Interviewer: The target is a BTB domain-containing protein from Rhizophagus irregularis: MVTRFFSKLSQNYIELLKDDEYYDITIEVGEDPDVKIFRAHMNILCYRSPYLRRIIKSNNKNNDNALAHIKLSNTSPEIFQIVLEYIYGGILSLDEKDTSDLLKVLATADKLSLQELVDYLQGYLIENKFEQLEQYFEFSQQISSNSNNLFKLQEFCTNLMVQSSEKVLKSLNFISLPENL

The starting minibinder is: QKKYSPEAKAEFQEIFKELMAEAKEFKKMYRANGGKFTDEQQAAFDAFKKKYEVKFEEVRRSA

Predicted complex (target, then binder):
């Protein structure tokens, strides 16, 4: 029998992320004027994200006495913060997030090769946000088509086109709203 | 229920790309009109939606 003490361990790693102590890498996220520099810990990043492990390993060949620095494109500081909390503490706070933000979190999780989070978010979106996925079909299809790893979302979108094309066409009535994606 | 070949799925995706390219022009028109369509523009938008409904149906029949 193995006794597990995960809750406090998770909380302590979230505290580490927030305290900016012992950081050994910086991560630039976003585009001007909405850019943020995150201070982070290579050991945590490398063991939680296969993608970041590859990026950090490549970067280590450049300078052995400078603070490591990487840049992440195609994500925002707000979305990356959510993903970092998952990386550090296994915590995911989705309350009051709209579906477009959840799809952005899914896209970032997929880019970072966070398979557990990818699987969870696809199931969550399809079970709990299917009407919003239909309402914003253009974005849902774009996210799913840009990946080889989003099989459930891809199947959902294909089934809509095949079986319920009237819903796809109806979603165009929301095209009249400002584009926020 | 019905499974589609990779070729049929690719055809659905291509039709969707065409649909979105044309929908972009309707978005511009709607915004230029202050968030509405004229009666003529609404008829064109309805015809556009019908055109693509037919295209989706054609792939379903041939798959």
């Amino acid at each position: 029998m193995v006794t597990r003490f995960f809750s406090k361990l998770s909380q302590n790693y979230i505290e580490l992320l927030k305290d900016d102590e012992y950081y050994d890498i910086t991560i630039e996220v976003g585009e001007d004027p909405d850019v943020k520099i995150f201070r982070a810990h290579m050991n945590i990043l490398c063991y939680r994200s296969p993608y970041l492990r590859r990026i950090i390993k490549s970067n280590n060949k450049n300078n052995d006495n400078a603070l490591a620095h990487i840049k992440l494109s195609n994500t925002s500081p707000e979305i990356f913060q959510i993903v970092l909390e998952y990386i550090y503490g296994g915590i995911l706070s989705l309350d009051e997030k709209d579906t477009s933000d959840l799809l952005k979190v899914l896209a970032t999780a997929d880019k970072l090769s966070l398979q557990e989070l990818v699987d969870y978010l696809q199931g969550y979106l399809i079970e709990n946000k299917f009407e919003q996925l239909e309402q914003y079909f253009e974005f849902s299809q774009q996210i799913s088509s840009n990946s080889n790893n989003l099989f459930k979302l891809q199947e959902f979108c294909t089934n809509l086109m095949v079986q319920s094309s009237e819903k796809v066409l109806k979603s165009l009535n929301f095209i009249s709203l400002p584009e926020n994606l | 229920q019905k499974k589609y070949s990779p070729e049929a799925k690719a055809e659905f995706q291509e039709i969707f790309k065409e649909l979105m390219a044309e929908a972009k022009e309707f978005k511009k028109m709607y915004r230029a009109n202050g968030g509405k369509f004229t009666d003529e523009q609404q008829a064109a938008f309805d015809a556009f939606k019908k055109k693509y409904e037919v295209k989706f149906e054609e792939v379903r029949r041939s798959a």

Designer: Every structure and binding effect here is computed rather than measured.

Interviewer: The binder's Ile15, in the first helix, has no steady contact with the target. Does valine in its place compromise binding relative to the starting design?

Designer: No, it's a predicted improvement, and this variant becomes the parent, the design that further mutations build on. Val15 makes no steady contact either, but the binder's Phe45 now rests against target Ile175. The smaller side chain may let the helices settle differently, though that is an inference.

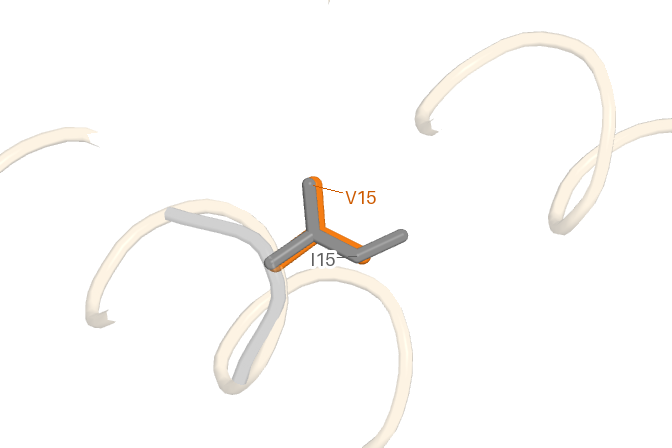
Valine in place of binder Ile15, with no target residue near enough to draw; close-ups show the old side chain in gray, the new in orange and target residues in blue. Throughout, dashed lines are the polar contacts of just the one model drawn; a bond that most other predictions lack is treated as absent in the text.

Interviewer: That Phe45, in the second helix, lies against target Leu172 and Ile175. Before I put tyrosine in its place on the order sheet, does it hurt binding?

Designer: Yes, predicted binding suffers, so Phe45 stays. Tyrosine keeps Ile175 but loses Leu172, although the binder's Lys27 picks up target Phe174. The added hydroxyl probably sits poorly on this hydrophobic patch and shifts the ring.

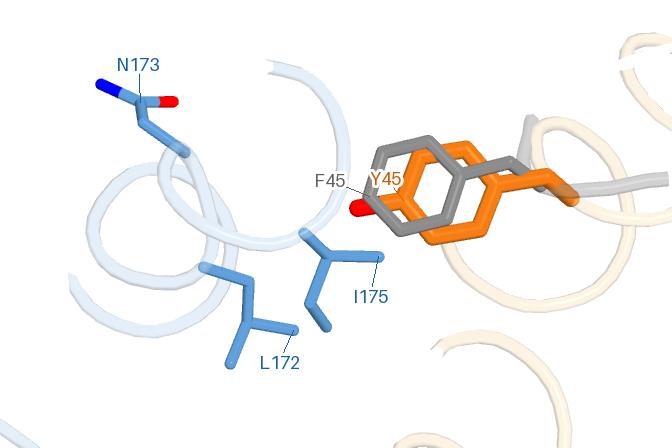
Tyrosine in place of Phe45, with target Leu172, Asn173 and Ile175.

Interviewer: Late in the second helix, Arg60 hydrogen-bonds to target Ser165 and the backbone of Met161 and Val162. Tell me if tyrosine there compromises binding.

Designer: Yes, severely in the prediction, so we keep arginine. The variant has no reliable bound structure. Arginine's guanidinium group can donate hydrogen bonds to several oxygens at once, which a lone hydroxyl presumably cannot reproduce.

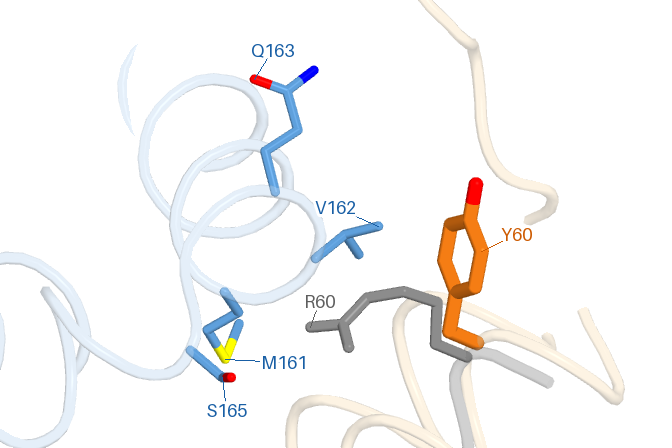
Tyrosine in place of Arg60, with target Met161, Val162, Gln163 and Ser165.

Interviewer: Phe48, also in the second helix, leans on target Leu172. Is the variant with isoleucine there a stronger binder?

Designer: No, it's predicted to bind about as well, and the parent stands. Ile48 has no steady target contact, so the ring's contact seems dispensable, perhaps because other binder residues also cover Leu172.

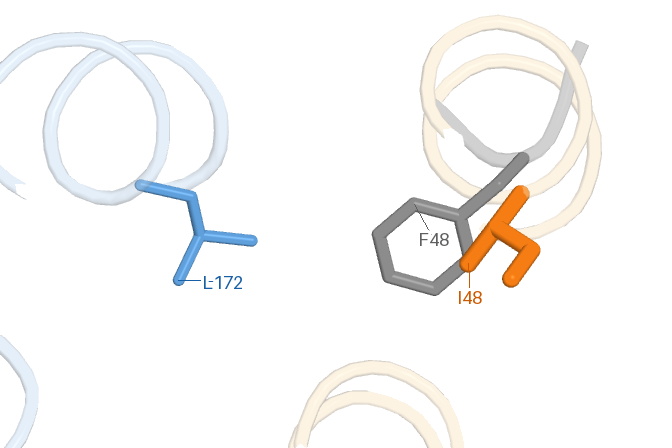
Isoleucine in place of Phe48, with target Leu172.

Interviewer: Glu53, on the same helix, lies against target Leu169. With tryptophan in its place, how well does this binder bind?

Designer: Less well, by the prediction, so Glu53 stays. The variant can't be placed on the target with confidence. A neighboring leucine might seem to invite a hydrophobic ring, but the rigid indole may be too bulky here.

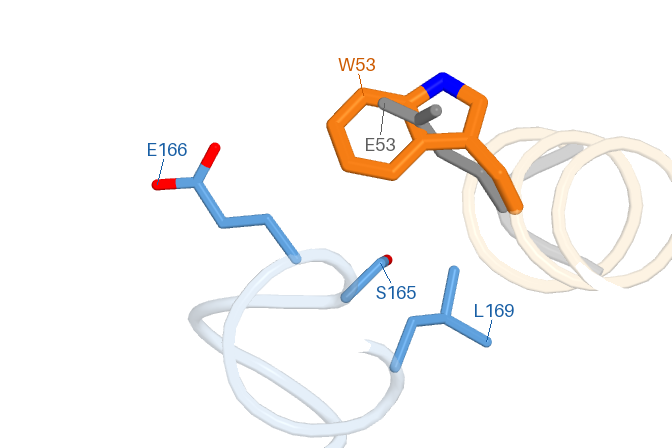
Tryptophan in place of Glu53, with target Ser165, Glu166 and Leu169.

Interviewer: In the first helix, Phe12 sits against target Met161 and Val162. Does leucine in its place compromise binding relative to the parent?

Designer: Yes, it's predicted to, and we keep Phe12. Leucine touches the same residues, but the surroundings change. Binder Lys9 loses target Thr158, Phe45 loses target Ile175, and Arg60 loses its hydrogen bond to target Ser165. New contacts, from binder Lys49 to target Leu169 and from Arg60 to Val162, apparently don't compensate. The larger ring may set how the whole binder sits.

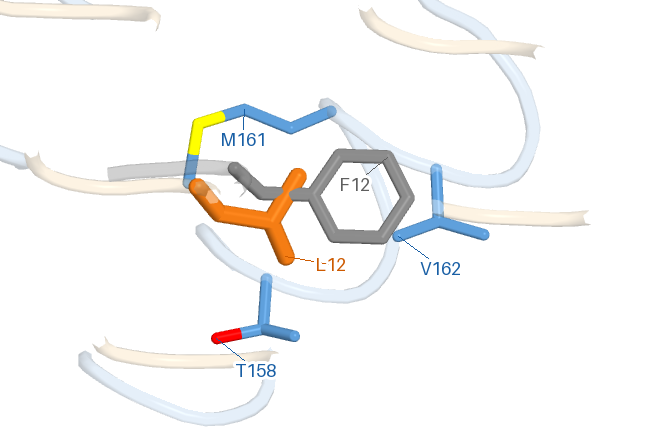
Leucine in place of Phe12, with target Thr158, Met161 and Val162.

Interviewer: Phe37, in the loop between the binder's helices, touches target Ile175. Would ordering leucine there hurt binding?

Designer: No, it's predicted to be essentially neutral, and the parent is unchanged. Leu37 makes no steady target contact, which suggests that this loop contact contributes little.

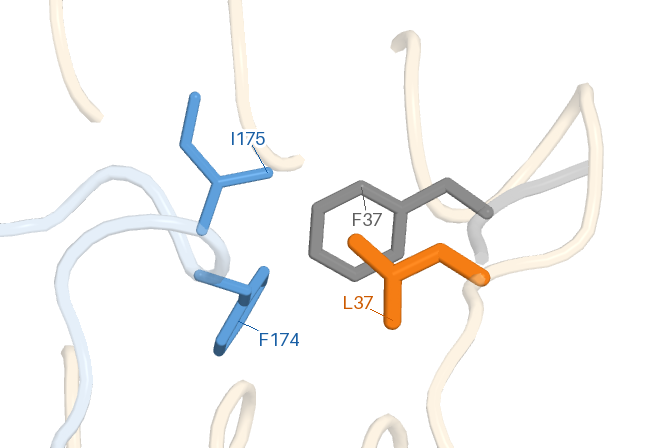
Leucine in place of Phe37, with target Phe174 and Ile175.

Interviewer: Lys27, in the first helix, forms a salt bridge with target Glu138 and touches Ile175. Tyr52, in the second, only grazes target Leu169. Tell me if arginine in place of Lys27, together with valine in place of Tyr52, compromises binding.

Designer: Yes, predicted binding drops sharply, and neither is kept. No dependable bound arrangement emerges. Arginine preserves the charge but might fit differently, while valine is a poor helix former and could leave a gap within the binder. Either or both could be responsible.

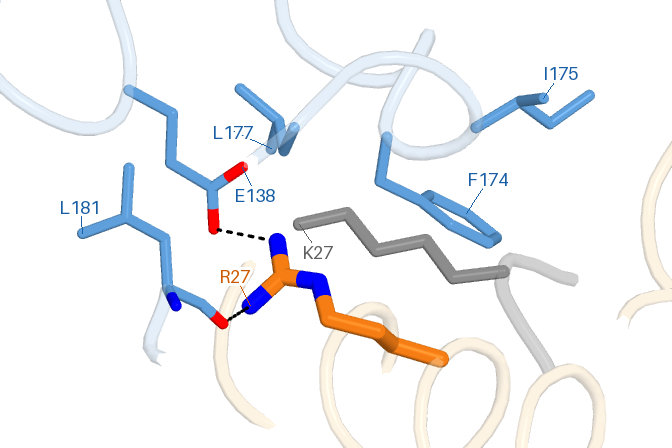
Arginine in place of Lys27, with target Glu138, Phe174, Ile175, Leu177 and Leu181.

Interviewer: Arg31, in the first helix, lies against target Glu179, forms a salt bridge with it, and hydrogen-bonds to the backbone of target Leu177. Lys49, in the second, brushes target Leu169, Leu172 and Asn173. Is the variant with glutamine in place of Arg31 and glutamate in place of Lys49 a stronger binder?

Designer: No, it's predicted to be much weaker, so both are dropped. Its position on the target is uncertain. Glutamine cannot form the salt bridge, and both mutations make the binder more negative near an acidic part of the target. That could explain the loss, but their effects can't be separated.

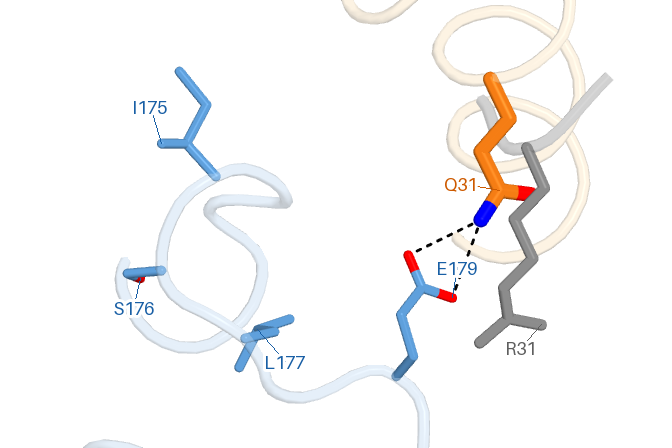
Glutamine in place of Arg31, with target Ile175, Ser176, Leu177 and Glu179.

Interviewer: In the first helix, Gln13 skims target Gln141, Thr158 and Met161, while Tyr30 rests on target Ile175. With histidine in place of each, how well does this binder bind?

Designer: Better, the prediction says, and this is the new parent. His13 hydrogen-bonds to Gln141 and Thr158 and presses against Met161, while His30 keeps the Ile175 contact. An imidazole offers both polar nitrogens and a flat face, which plausibly suits the mixed surface around position 13. Still, the gain belongs to the pair, since neither mutation appears alone.

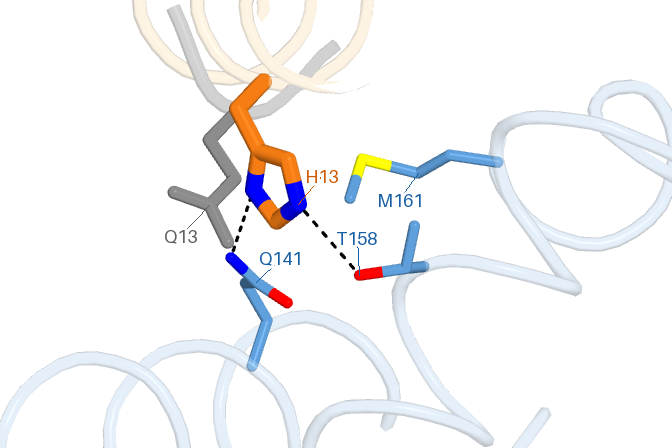
Histidine in place of Gln13, with target Gln141, Thr158 and Met161.

Interviewer: Back to Arg60 and its hydrogen bonds to target Ser165 and the Met161 and Val162 backbone. Does methionine in its place compromise binding relative to the parent?

Designer: Yes, the predicted loss is large, and arginine stays. No trustworthy complex emerges. Methionine is long and flexible but cannot donate those hydrogen bonds. Together with the tyrosine result, that suggests the site needs the guanidinium group itself.

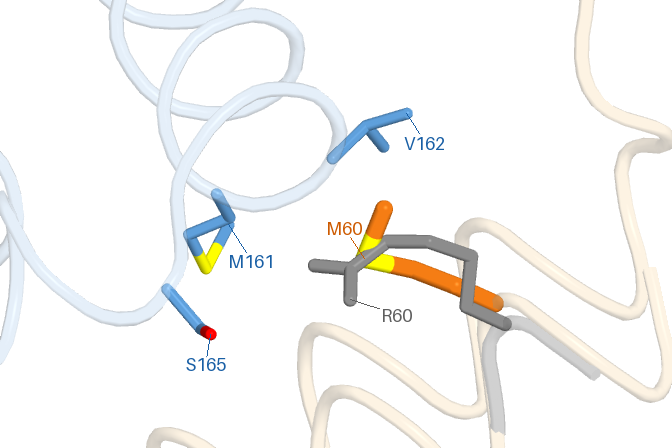
Methionine in place of Arg60, with target Met161, Val162 and Ser165.

Interviewer: Val15 still has no steady target contact. Before I order isoleucine there again, now alongside the histidines, does it hurt binding?

Designer: Yes, predicted binding suffers, so valine remains. Ile15 makes no steady contact either, so direct contacts don't explain it. Valine wins in both backgrounds, which points to an indirect effect, perhaps on the binder's own packing.

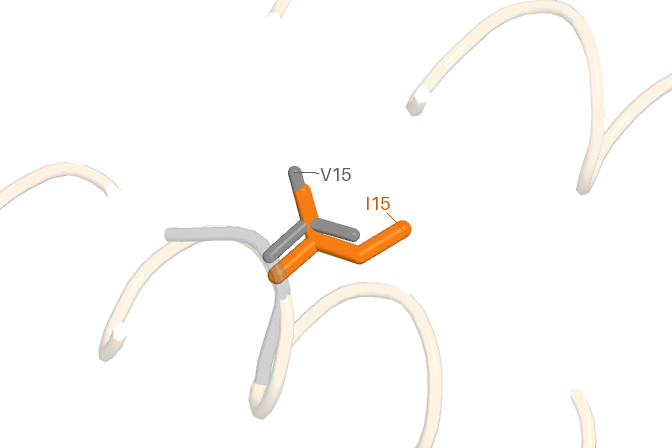
Isoleucine in place of Val15, with no target residue near enough to draw.

Interviewer: Lys9, in the first helix, touches target Thr158, and Phe48 touches target Leu172. Tell me if glutamate in place of Lys9, plus arginine in place of Phe48, compromises binding.

Designer: Yes, predicted binding is weaker, and the parent stands. Glu9 still touches Thr158, but Arg48 has no steady contact. Binder Lys2 gains a backbone hydrogen bond to target Gln163, while Arg60 loses its bond to the target's Met161 backbone. That loss may matter, given how sensitive position 60 is, but I can't pin it on either mutation.

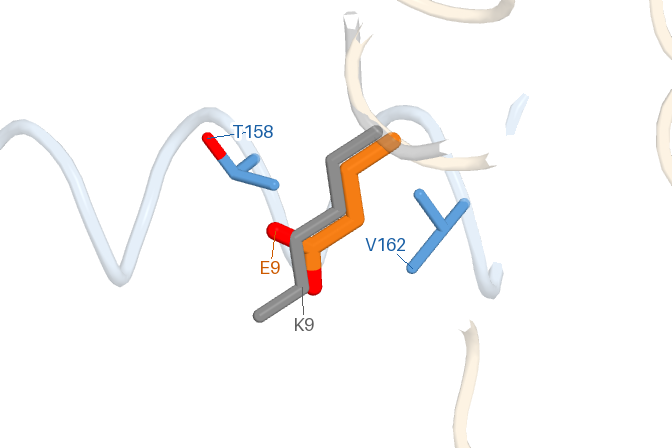
Glutamate in place of Lys9, with target Thr158 and Val162.

Interviewer: Take Phe48, against target Leu172, and Glu53, against target Leu169. Is the variant with alanine in place of Phe48 and proline in place of Glu53 a stronger binder?

Designer: No, it's predicted to be far weaker, with no well-defined bound structure, so neither carries forward. Proline lacks the backbone hydrogen a helix needs and could kink the one carrying Arg60. Alanine also removes considerable hydrophobic bulk, so both may contribute.

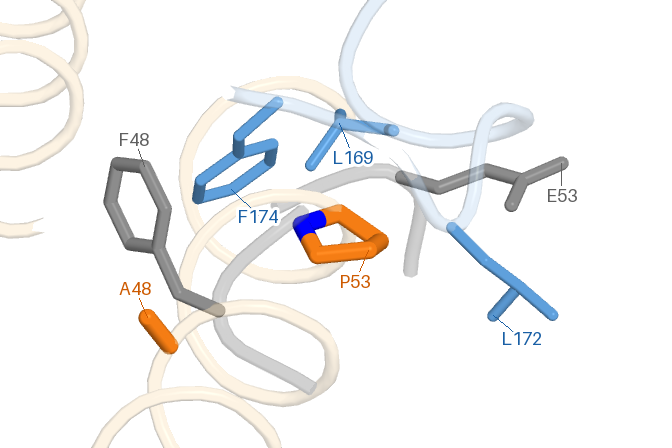
Proline in place of Glu53 and alanine in place of Phe48, with target Leu169, Leu172 and Phe174.

Interviewer: Phe16, in the first helix, nestles among target Phe137, Gln141, Met161 and Val168. With leucine in its place, how well does this binder bind?

Designer: Much less well in the prediction, so leucine is rejected. The variant finds no convincing position on the target. Leucine is hydrophobic too, but it probably lacks the reach and flat surface to fill this pocket.

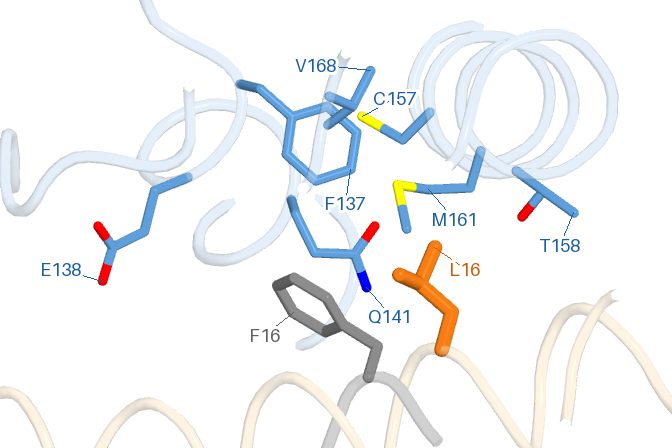
Leucine in place of Phe16, with target Phe137, Glu138, Gln141, Cys157, Thr158, Met161 and Val168.

Interviewer: In that same pocket, does tyrosine in place of Phe16 compromise binding relative to the parent?

Designer: No, it's a predicted improvement, and this variant becomes the parent. Tyr16 keeps the contacts with target Phe137, Gln141, Met161 and Val168. The ring seems essential, and the hydroxyl may suit the polar rim near Gln141. No new hydrogen bond to the target appears, though, so the contacts leave the gain unexplained.

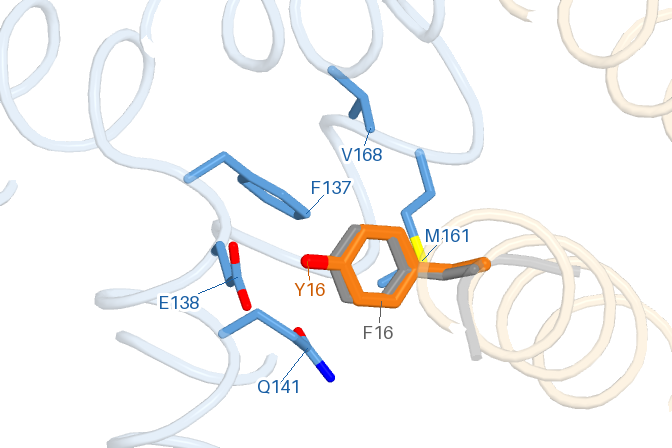
Tyrosine in place of Phe16, with target Phe137, Glu138, Gln141, Met161 and Val168.

Interviewer: Glu53 still lies against target Leu169. Before glutamine in its place goes on the order sheet, does it hurt binding?

Designer: No, the predicted effect is essentially neutral, so we stay with Glu53. Gln53 keeps Leu169 and adds hydrogen bonds to target Ser165 and the backbone of Glu166. These may merely replace bonds to water. Size and helix compatibility seem to matter more here than charge.

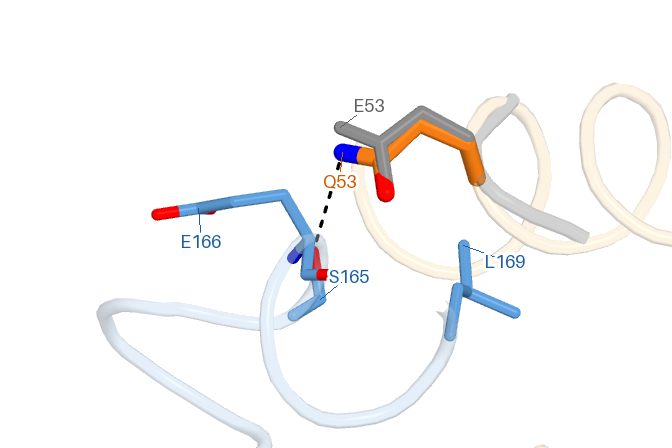
Glutamine in place of Glu53, with target Ser165, Glu166 and Leu169.

Interviewer: Gln1, in the binder's opening loop, hydrogen-bonds to target Gln163. Tell me if serine in its place compromises binding.

Designer: No, predicted binding is intact but no better, so Gln1 stays. Ser1 has no steady target contact. A hydrogen bond from an exposed, probably mobile terminus seems to be worth little.

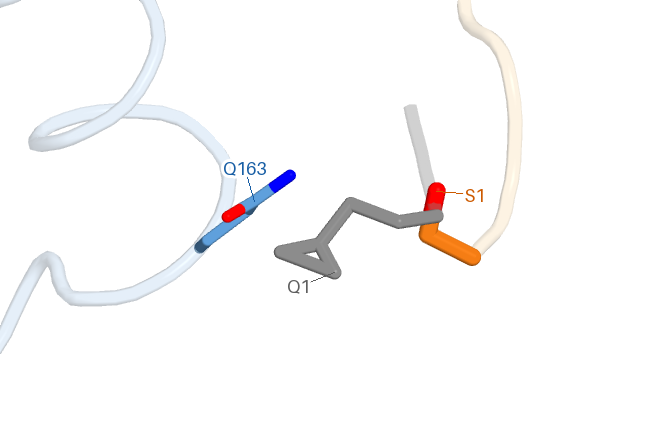
Serine in place of Gln1, with target Gln163.

Interviewer: Which design comes out best overall?

Designer: The one with histidine in place of Gln13 and Tyr30, valine in place of Ile15, and tyrosine in place of Phe16. It is predicted to bind far better than the starting design, with a confidently modelled interface.

Its sequence is: QKKYSPEAKAEFHEVYKELMAEAKEFKKMHRANGGKFTDEQQAAFDAFKKKYEVKFEEVRRSA

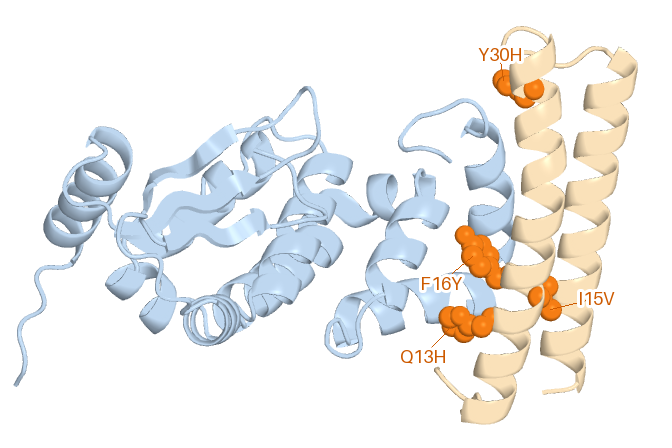
The final complex, with the target in pale blue, the binder in pale orange and the side chains that differ from the start as orange spheres.

Interviewer: So what does this target want from a binder?

Designer: The predictions favor aromatic rings on its hydrophobic surface: tyrosine at binder position 16 among target Phe137, Gln141, Met161 and Val168, phenylalanine at 12 against Met161 and Val162, and phenylalanine at 45 against Leu172. They strongly favor arginine at 60, bonding to the target's Ser165 and nearby backbone. Valine is preferred to isoleucine at 15, and the histidines at 13 and 30 help as a pair.

Binder Leu19, Met20 and Phe56 also line the interface, but are untested. Lys27, which pairs with target Glu138, and Arg31 are prudent to keep, although the evidence comes only from double mutations. Positions 1, 37 and 48 tolerate the smaller side chains tried singly, and 53 accepts glutamate or glutamine.

The predictions argue against leucine at 12 or 16, tyrosine at 45, losing Arg60, and tryptophan or probably proline at 53.